Client: How does a small protein grip a sheet whose exposed hydrophobic side chains lie among polar groups and backbone edges that need hydrogen-bond partners? That is the problem at this site on a thioesterase domain-containing protein from Streptococcus thermophilus.

The target is: MALSTGDYAVTLRSNINYLKAGHLSDQLKLEGLCVHNGKTTKVVEVLITNQEEKILTRATFTMYVTGSISE

The starting minibinder, 77 residues long, is: MEVDSDDDGDGDDLAFVIAEFVAYAEAYGRNSEKVERILRKTIEKFLEAVREGKADPSDEETRRKFMNEFKEELRRD

Predicted structure:
Amino acid sequence: MALSTGDYAVTLRSNINYLKAGHLSDQLKLEGLCVHNGKTTKVVEVLITNQEEKILTRATFTMYVTGSISE
Amino acid sequence: MEVDSDDDGDGDDLAFVIAEFVAYAEAYGRNSEKVERILRKTIEKFLEAVREGKADPSDEETRRKFMNEFKEELRRD
Repeated sequence: MALSTGDYAVTLRSNINYLKAGHLSDQLKLEGLCVHNGKTTKVVEVLITNQEEKILTRATFTMYVTGSISE
Repeated sequence: MEVDSDDDGDGDDLAFVIAEFVAYAEAYGRNSEKVERILRKTIEKFLEAVREGKADPSDEETRRKFMNEFKEELRRD
């Protein structure tokens, strides 16, 4: 784990399921949802879908807040 | 000999990097049009660099460079 001074948050854990291969020519729909928005720990689910509405990637990231946000 | 199919990861590395950009943006804040625009710009620059052979999504230094630039743009007004 590498921490950089000034970062808002760092990724502590990721769980990624590659459901279908993506291609560089794909048009991607990217959706993120913060399913846990704690003071020091945030959990975000990410969904990547292609132009045919097929799910390519589903991921969960656990992020540790190391900085503060203004608002 | 060990022959292993685990090593098919350029697509996996690309998806990881994109997913982490999205996760950071979502954790950072939100629904702002500025954050979404910066996210889109960052992903497009990364994909274009990969397409042109100027970035390797499996290279940790390259991933860190793009992530750092993204974080800097989020902090900037």

Consultant: Every structure and binding outcome here comes from computation, with no measurement behind it. Initially, the binder lays its first helix across the target's strands, covering target Tyr18, Leu30, Val44, Val46 and Phe61. Each new design is compared with the working design, meaning the best so far.

Client: What does D10P do to the starting binder?

Consultant: Predicted binding is essentially unchanged. Neither aspartate nor proline at this loop position keeps hold of the target, so the starting sequence remains the working design.

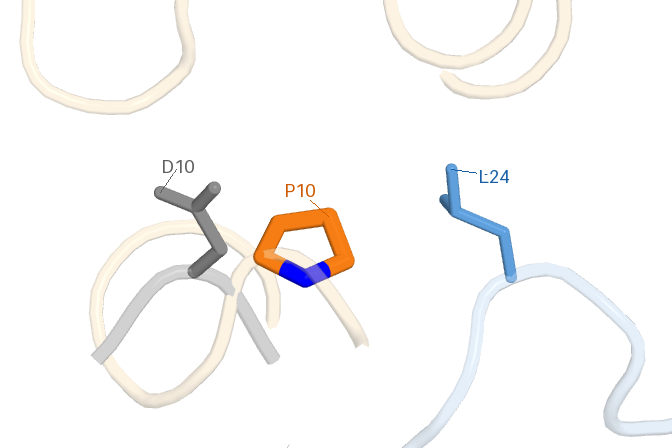
D10P near target Leu24, with the old binder overlaid on the new pose; close-ups show old side chains in gray, new ones in orange and target residues in blue. Here and below, any dashes link polar atoms that lie close in one sampled model; the text goes by what most predictions agree on, which may be fewer bonds.

Client: What about E2V, S5V and D7A together?

Consultant: Predicted binding is stronger, and this becomes the working design. These first-strand positions previously made no lasting contact. Now the pose shifts: binder Val2 rests against target Lys29 and Glu31, Val5 against target Leu30, and Ala7 against target Leu24 and Leu28. Val5 and Ala7 also pair their backbones with target Leu28 and Asp26, respectively. The strand seems to extend the target's sheet, which would suit valine, though no single swap can take the credit.

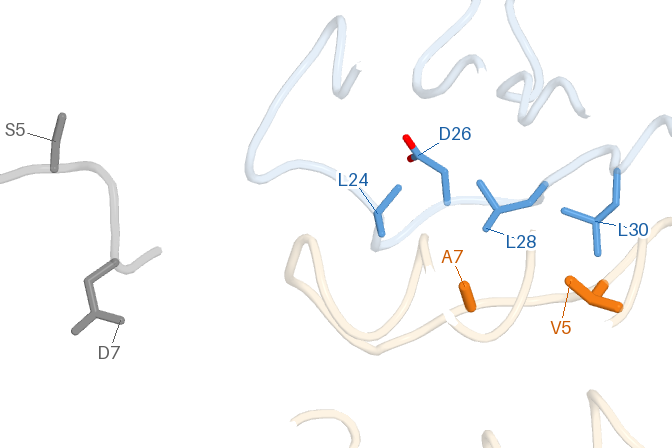
S5V and D7A beside target Leu24, Asp26, Leu28 and Leu30, with the old binder overlaid on the new pose.

Client: And Y24R, in the first helix?

Consultant: It is expected to enhance affinity, so it is kept. Tyrosine hydrogen-bonded to the target's Tyr8 backbone and touched its Ala9 and Met63; arginine lies against target Val10 instead. Binder Tyr28 gains backbone pairing with target Asp7, and binder Ala27 moves its backbone hydrogen bond from target Tyr8 to Lys42. This reseating may outweigh the lost salt bridge between binder Lys71 and target Asp7.

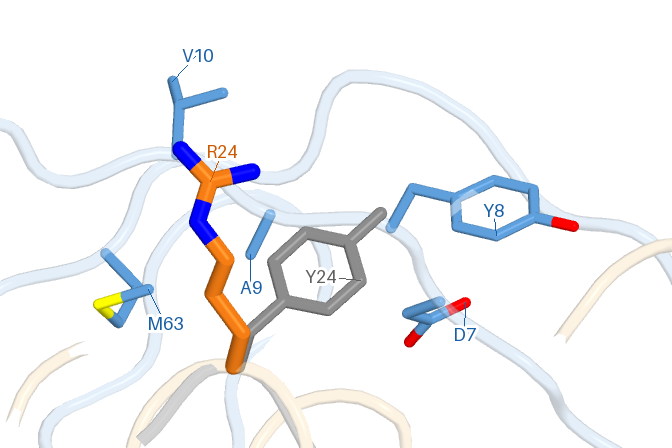
Y24R with target Tyr8, Ala9, Val10 and Met63.

Client: How does D12L fare?

Consultant: It is a far poorer predicted binder. Binder Asp12 sat against target Tyr18, whereas the leucine design cannot be placed reliably. Aspartate suits the start of a helix, and leucine may support it less well.

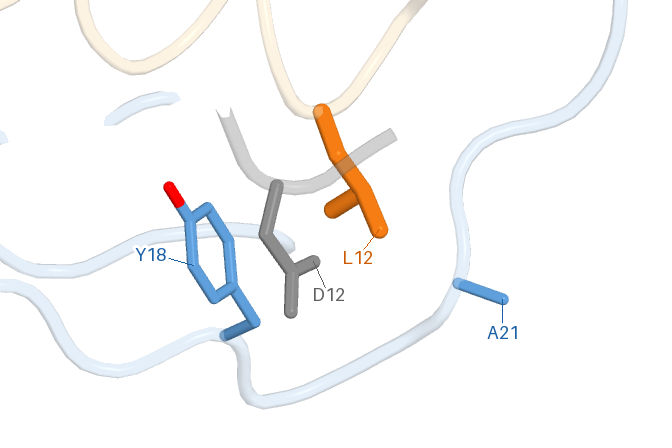
D12L near target Tyr18 and Ala21.

Client: Suppose we combine A15M, Y28H and E73A?

Consultant: Predicted binding is much weaker. Binder Met15 adds target Leu28, Ile48 and Thr57 to alanine's contact with target Tyr18, but His28 loses tyrosine's packing against target Gly6, Tyr8 and Ile69 and its backbone pairing with Asp7. Binder position 73, in the third helix, stays off the interface. The losses at 28 are a plausible cause, though not isolated.

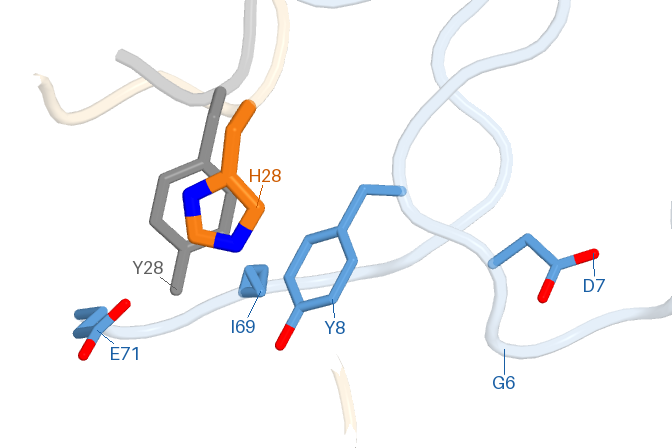
Y28H with target Gly6, Asp7, Tyr8 and Ile69.

Client: What happens with E20V alone?

Consultant: That swap is predicted to be very harmful. Valine still touches target Phe61 but cannot make glutamate's hydrogen bond to target Thr11. Binder Arg24 and Ala27 also let go of target Val10 and Lys42, suggesting a disturbance further along the helix.

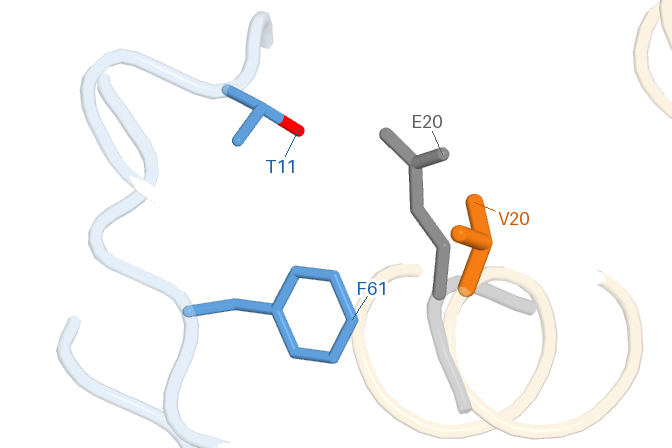
E20V beside target Thr11 and Phe61.

Client: And G11Q, F16L and R24Y?

Consultant: Together they are expected to reduce affinity. Binder loop position 11 only grazes target Gly22 either way, while Leu16 keeps phenylalanine's contact with target Ile16 but misses Phe61. Binder Tyr24 recovers its old partners, and the bond from Ala27 to target Lys42 disappears. Reversing Y24R probably contributes.

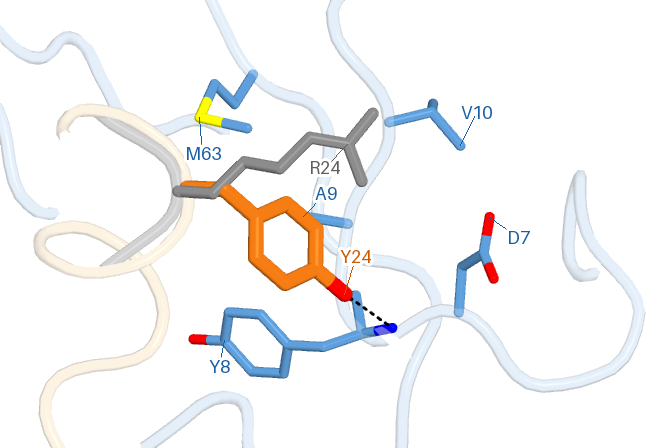
R24Y with target Tyr8, Ala9, Val10 and Met63.

Client: What does E20H give?

Consultant: It is predicted to be harmless but no improvement, so Glu20 stays. Histidine keeps target Phe61 and loses the bond to target Thr11, as valine did, so that bond alone cannot explain valine's result. Valine's branching near the backbone may suit the helix poorly, or a new hydrogen bond from binder Asp8 to target His23 may compensate here.

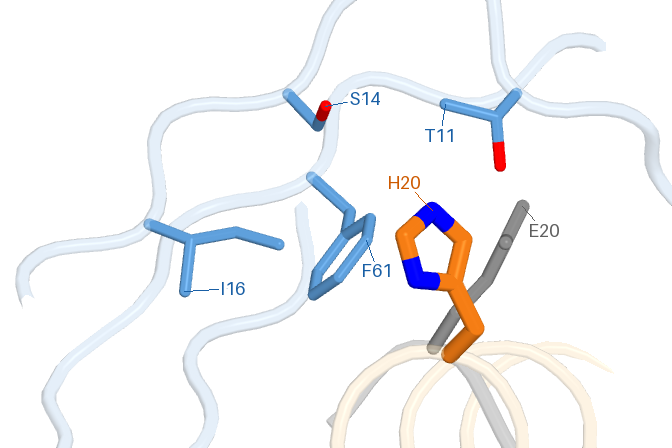
E20H among target Thr11, Ser14, Ile16 and Phe61.

Client: How about D12P, A15M and F16R?

Consultant: This is a better predicted binder and the new working design. Binder Pro12 retains the packing against target Tyr18 and adds a backbone hydrogen bond to it; like aspartate, proline suits a helix start. Met15 reaches beyond alanine to target Leu28 and Ile48, while Arg16 keeps target Ile16 and gives up Phe61. Their contributions cannot be separated, but Met15 is evidently tolerable in this company.

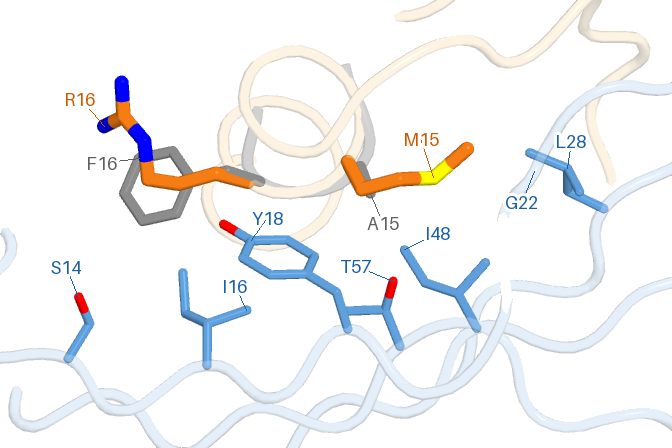
A15M and F16R with target Ile16, Tyr18, Leu28 and Ile48.

Client: What follows from M1K, I18Y and A27Q?

Consultant: Expect sharply reduced affinity. Binder position 1 keeps its backbone pairing with target Gly32, and the tyrosine adds target Leu28 to isoleucine's partners, Leu30 and Ile48. Binder Gln27 touches target Lys42 and Met63 but loses alanine's backbone bond to Lys42. The larger side chains may lift the helix, since binder Glu20 also loses its bond to target Thr11.

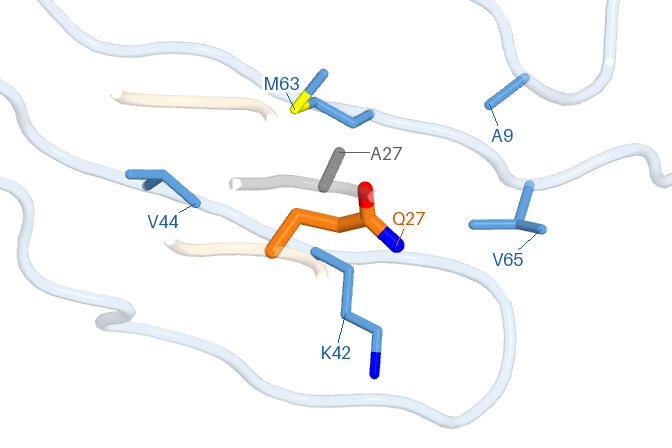
A27Q near target Lys42, Val44 and Met63.

Client: What does D10P do in the present working design?

Consultant: Here it is predicted to be helpful, and it is carried forward. Aspartate only brushed target Gly22, whereas proline settles against it. Binder Asp8 now touches target Leu24 and hydrogen-bonds to the Ser25 backbone, while binder Met15 trades target Leu28 for Leu56. Stiffening this loop may pay only once the neighbouring strand and helix are seated.

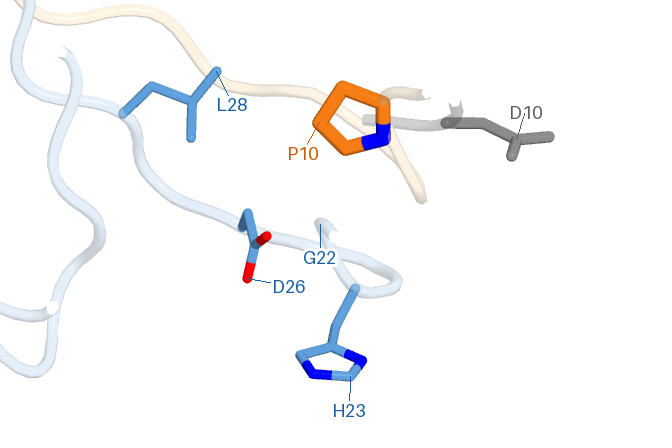
D10P with target Gly22, His23, Asp26 and Leu28.

Client: And E20T, Y28N and G29V?

Consultant: They make a much poorer predicted binder. Binder Thr20 leaves target Thr11 and Phe61 for Leu3. Asn28 retains only target Tyr8, losing the backbone pairing, and Val29 loses glycine's faint touch on target Thr5. Both branching at 20 and losing tyrosine at 28 echo earlier setbacks, so either could matter.

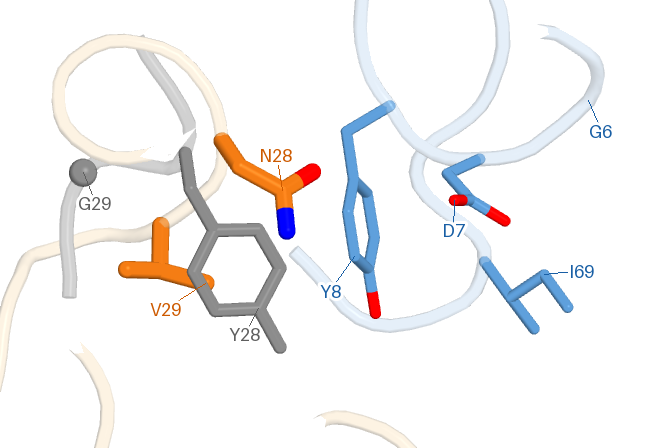
Y28N and G29V beside target Gly6, Asp7, Tyr8 and Ile69.

Client: What about R30L, in the loop after that helix?

Consultant: Predicted binding becomes far weaker. Binder Arg30 lay along target Ser4, Thr5 and Gly6, hydrogen-bonding to Ser4 and forming a salt bridge with target Glu71. Leucine reaches only target Ile69. This polar patch appears to favor a long, positively charged hydrogen-bond donor.

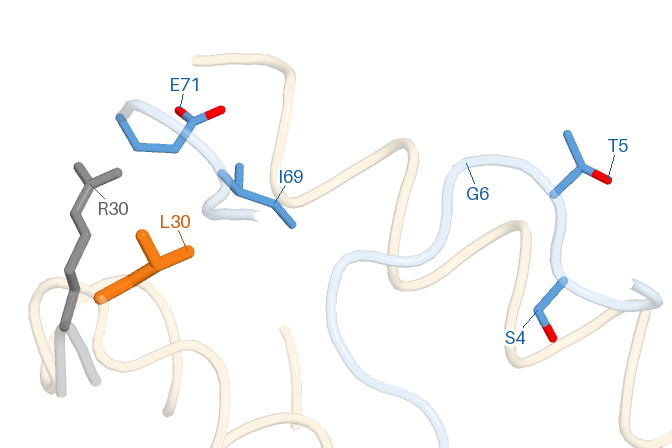
R30L with target Ser4, Thr5, Gly6, Ile69 and Glu71.

Client: How do D4P, A7L and Y28F turn out?

Consultant: The combination is predicted to be very harmful. Binder position 4 stays marginal, while Leu7 loses alanine's backbone pairing with target Asp26 and packing against Leu28. Binder Phe28, lacking tyrosine's hydroxyl, leaves target Gly6, Asp7 and Tyr8 for a patch including Met63, Val65 and Ile69. Both regions change, so the hydroxyl's own importance is unresolved.

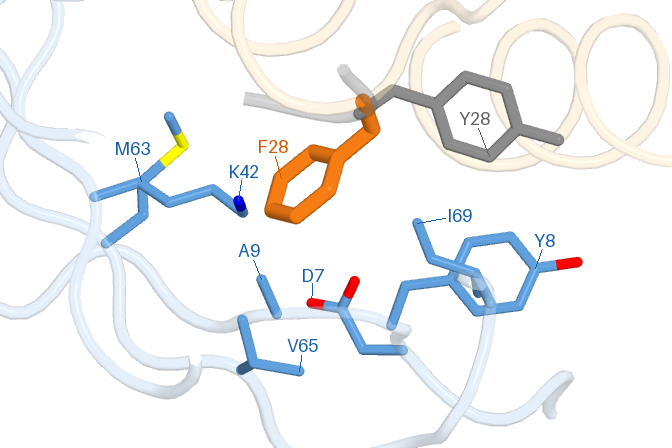
Y28F among target Asp7, Tyr8, Met63, Val65 and Ile69.

Client: What of I18V, A19Y and A27M?

Consultant: Predicted binding is much weaker, with no dependable arrangement of the complex. Previously, binder Ile18 met target Leu30 and Ile48, Ala19 met target Val46 and Phe61, and Ala27 bonded to target Lys42. Crowding is plausible, but there are no reliable new contacts to confirm it.

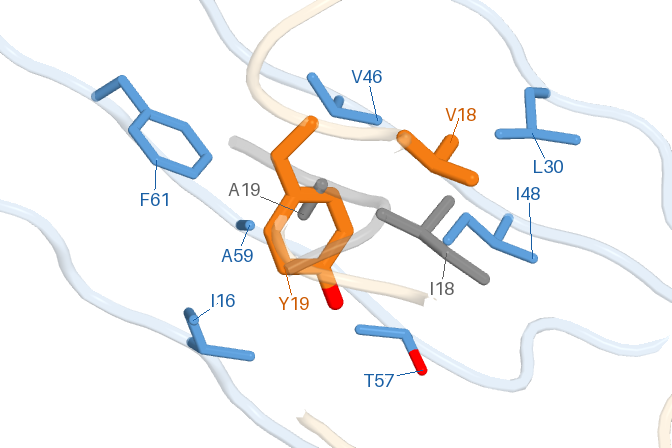
A19Y and I18V with target Leu30, Val46, Ile48 and Phe61.

Client: And V22R, A23V and E26V?

Consultant: These helix swaps are expected to reduce affinity greatly. Binder Arg22 adds target Glu31 and Gly32 but brings charge beside hydrophobic Leu30 and Val46. Binder Val23 adds target Val46, and Val26 loses glutamate's hydrogen bond to the target's Cys34 backbone. The binder's first strand also changes its pairing, perhaps displaced by the added bulk.

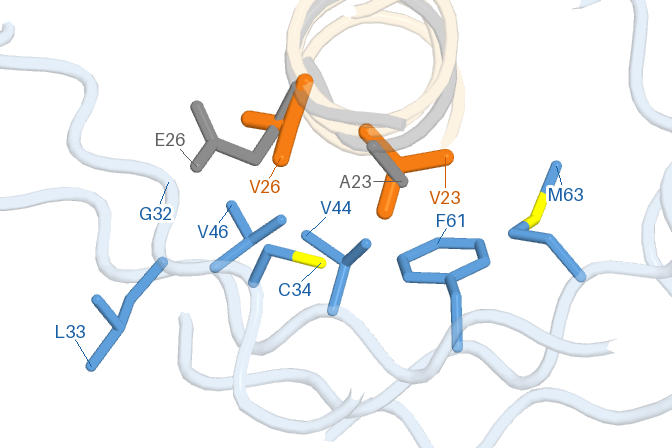
E26V and A23V with target Cys34, Val44, Val46 and Phe61.

Client: What does A19Y do by itself?

Consultant: It yields a far poorer predicted binder, again without a trustworthy placement. This swap alone is therefore enough to disrupt the modelled complex. Alanine's methyl group fits against target Val46 and Phe61, where an aromatic ring probably has no room.

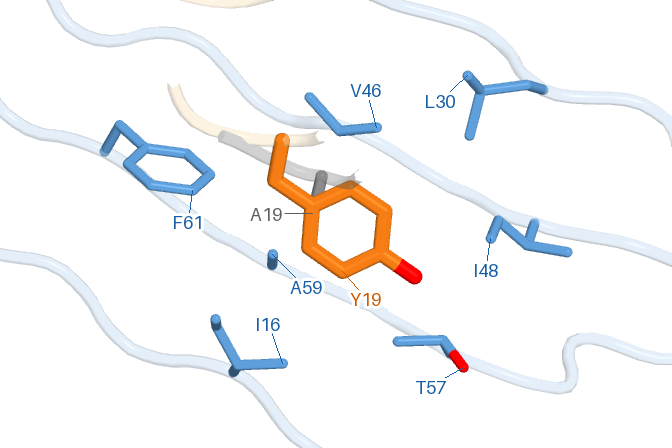
A19Y facing target Ile16, Val46, Ile48 and Phe61.

Client: And I18M?

Consultant: Predicted binding is weaker. Methionine keeps target Leu30 and Ile48 and adds Leu28, but binder Val5 stops packing against that same Leu28. Tyrosine here came with the same exchange, suggesting that longer side chains compete with the binder's own strand.

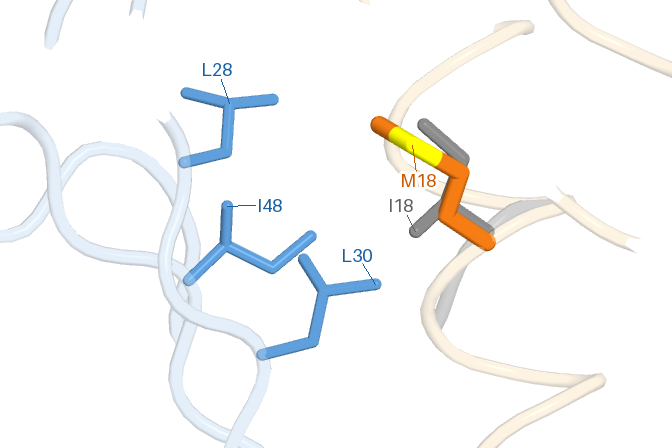
I18M beside target Leu28, Leu30 and Ile48.

Client: How about A19V, R30I and I43S?

Consultant: They are predicted to be very harmful. Binder Val19 adds target Ile16 and Ile48 to alanine's partners, Ile30 loses all of arginine's contacts, and Ser43, in the second helix, loses a glancing touch on target Leu30. Removing Arg30 probably contributes, given R30L, and crowding at 19 may too.

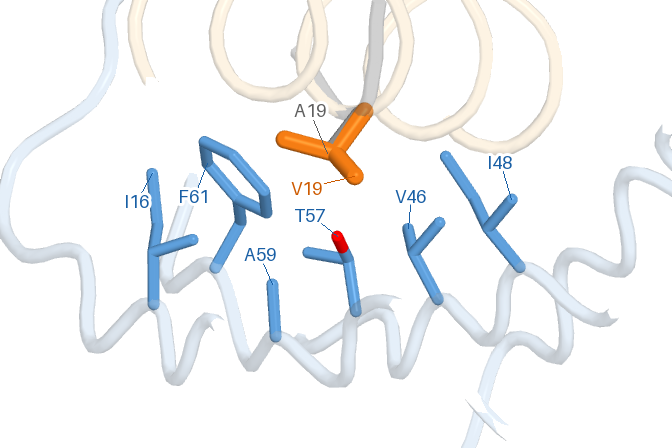
A19V with target Ile16, Val46, Ile48 and Phe61.

Client: Which design is best overall?

Consultant: The one carrying E2V, S5V, D7A, D10P, D12P, A15M, F16R and Y24R. Its predicted binding is far stronger than the starting design's, and its interface is modelled with confidence.

Its sequence is: MVVDVDADGPGPDLMRVIAEFVARAEAYGRNSEKVERILRKTIEKFLEAVREGKADPSDEETRRKFMNEFKEELRRD

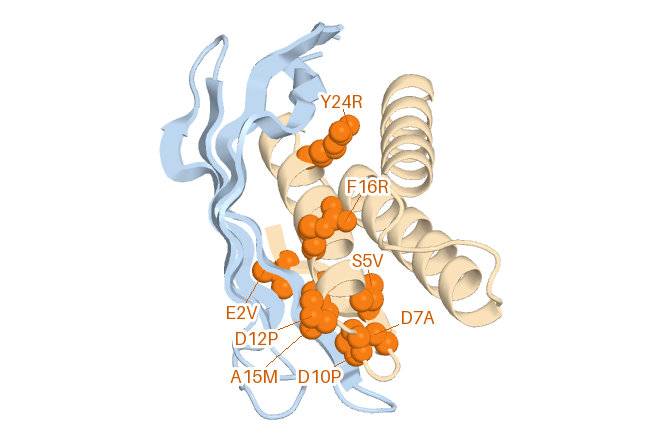
The whole final complex, with the target pale blue, the binder pale orange and side chains that differ from the start as orange spheres.

Client: So what does this target want from a binder?

Consultant: The predictions favor a strand paired along target Asp26 to Gly32, with compact hydrophobic residues such as binder Val2, Val5 and Ala7. Proline then suits loop position 10, and proline or aspartate the helix start at 12.

Along the helix, they favor binder Met15, Ile18 and Val22 over the hydrophobic sheet, with small Ala19 and Ala23 against target Phe61. Around that core, binder Glu20, Glu26 and the Ala27 backbone supply hydrogen bonds, Arg24 covers target Val10, Tyr28 pairs with target Asp7, and Arg30 reaches target Glu71.

They argue against binder leucine at 12, longer side chains at 18, bulk at 19, valine at 20 and hydrophobic replacements at 30. Less certainly, they also discourage enlarging Ala27 or replacing Tyr28. Extra contacts from a bigger side chain are not expected to help if its neighbours lose their grip.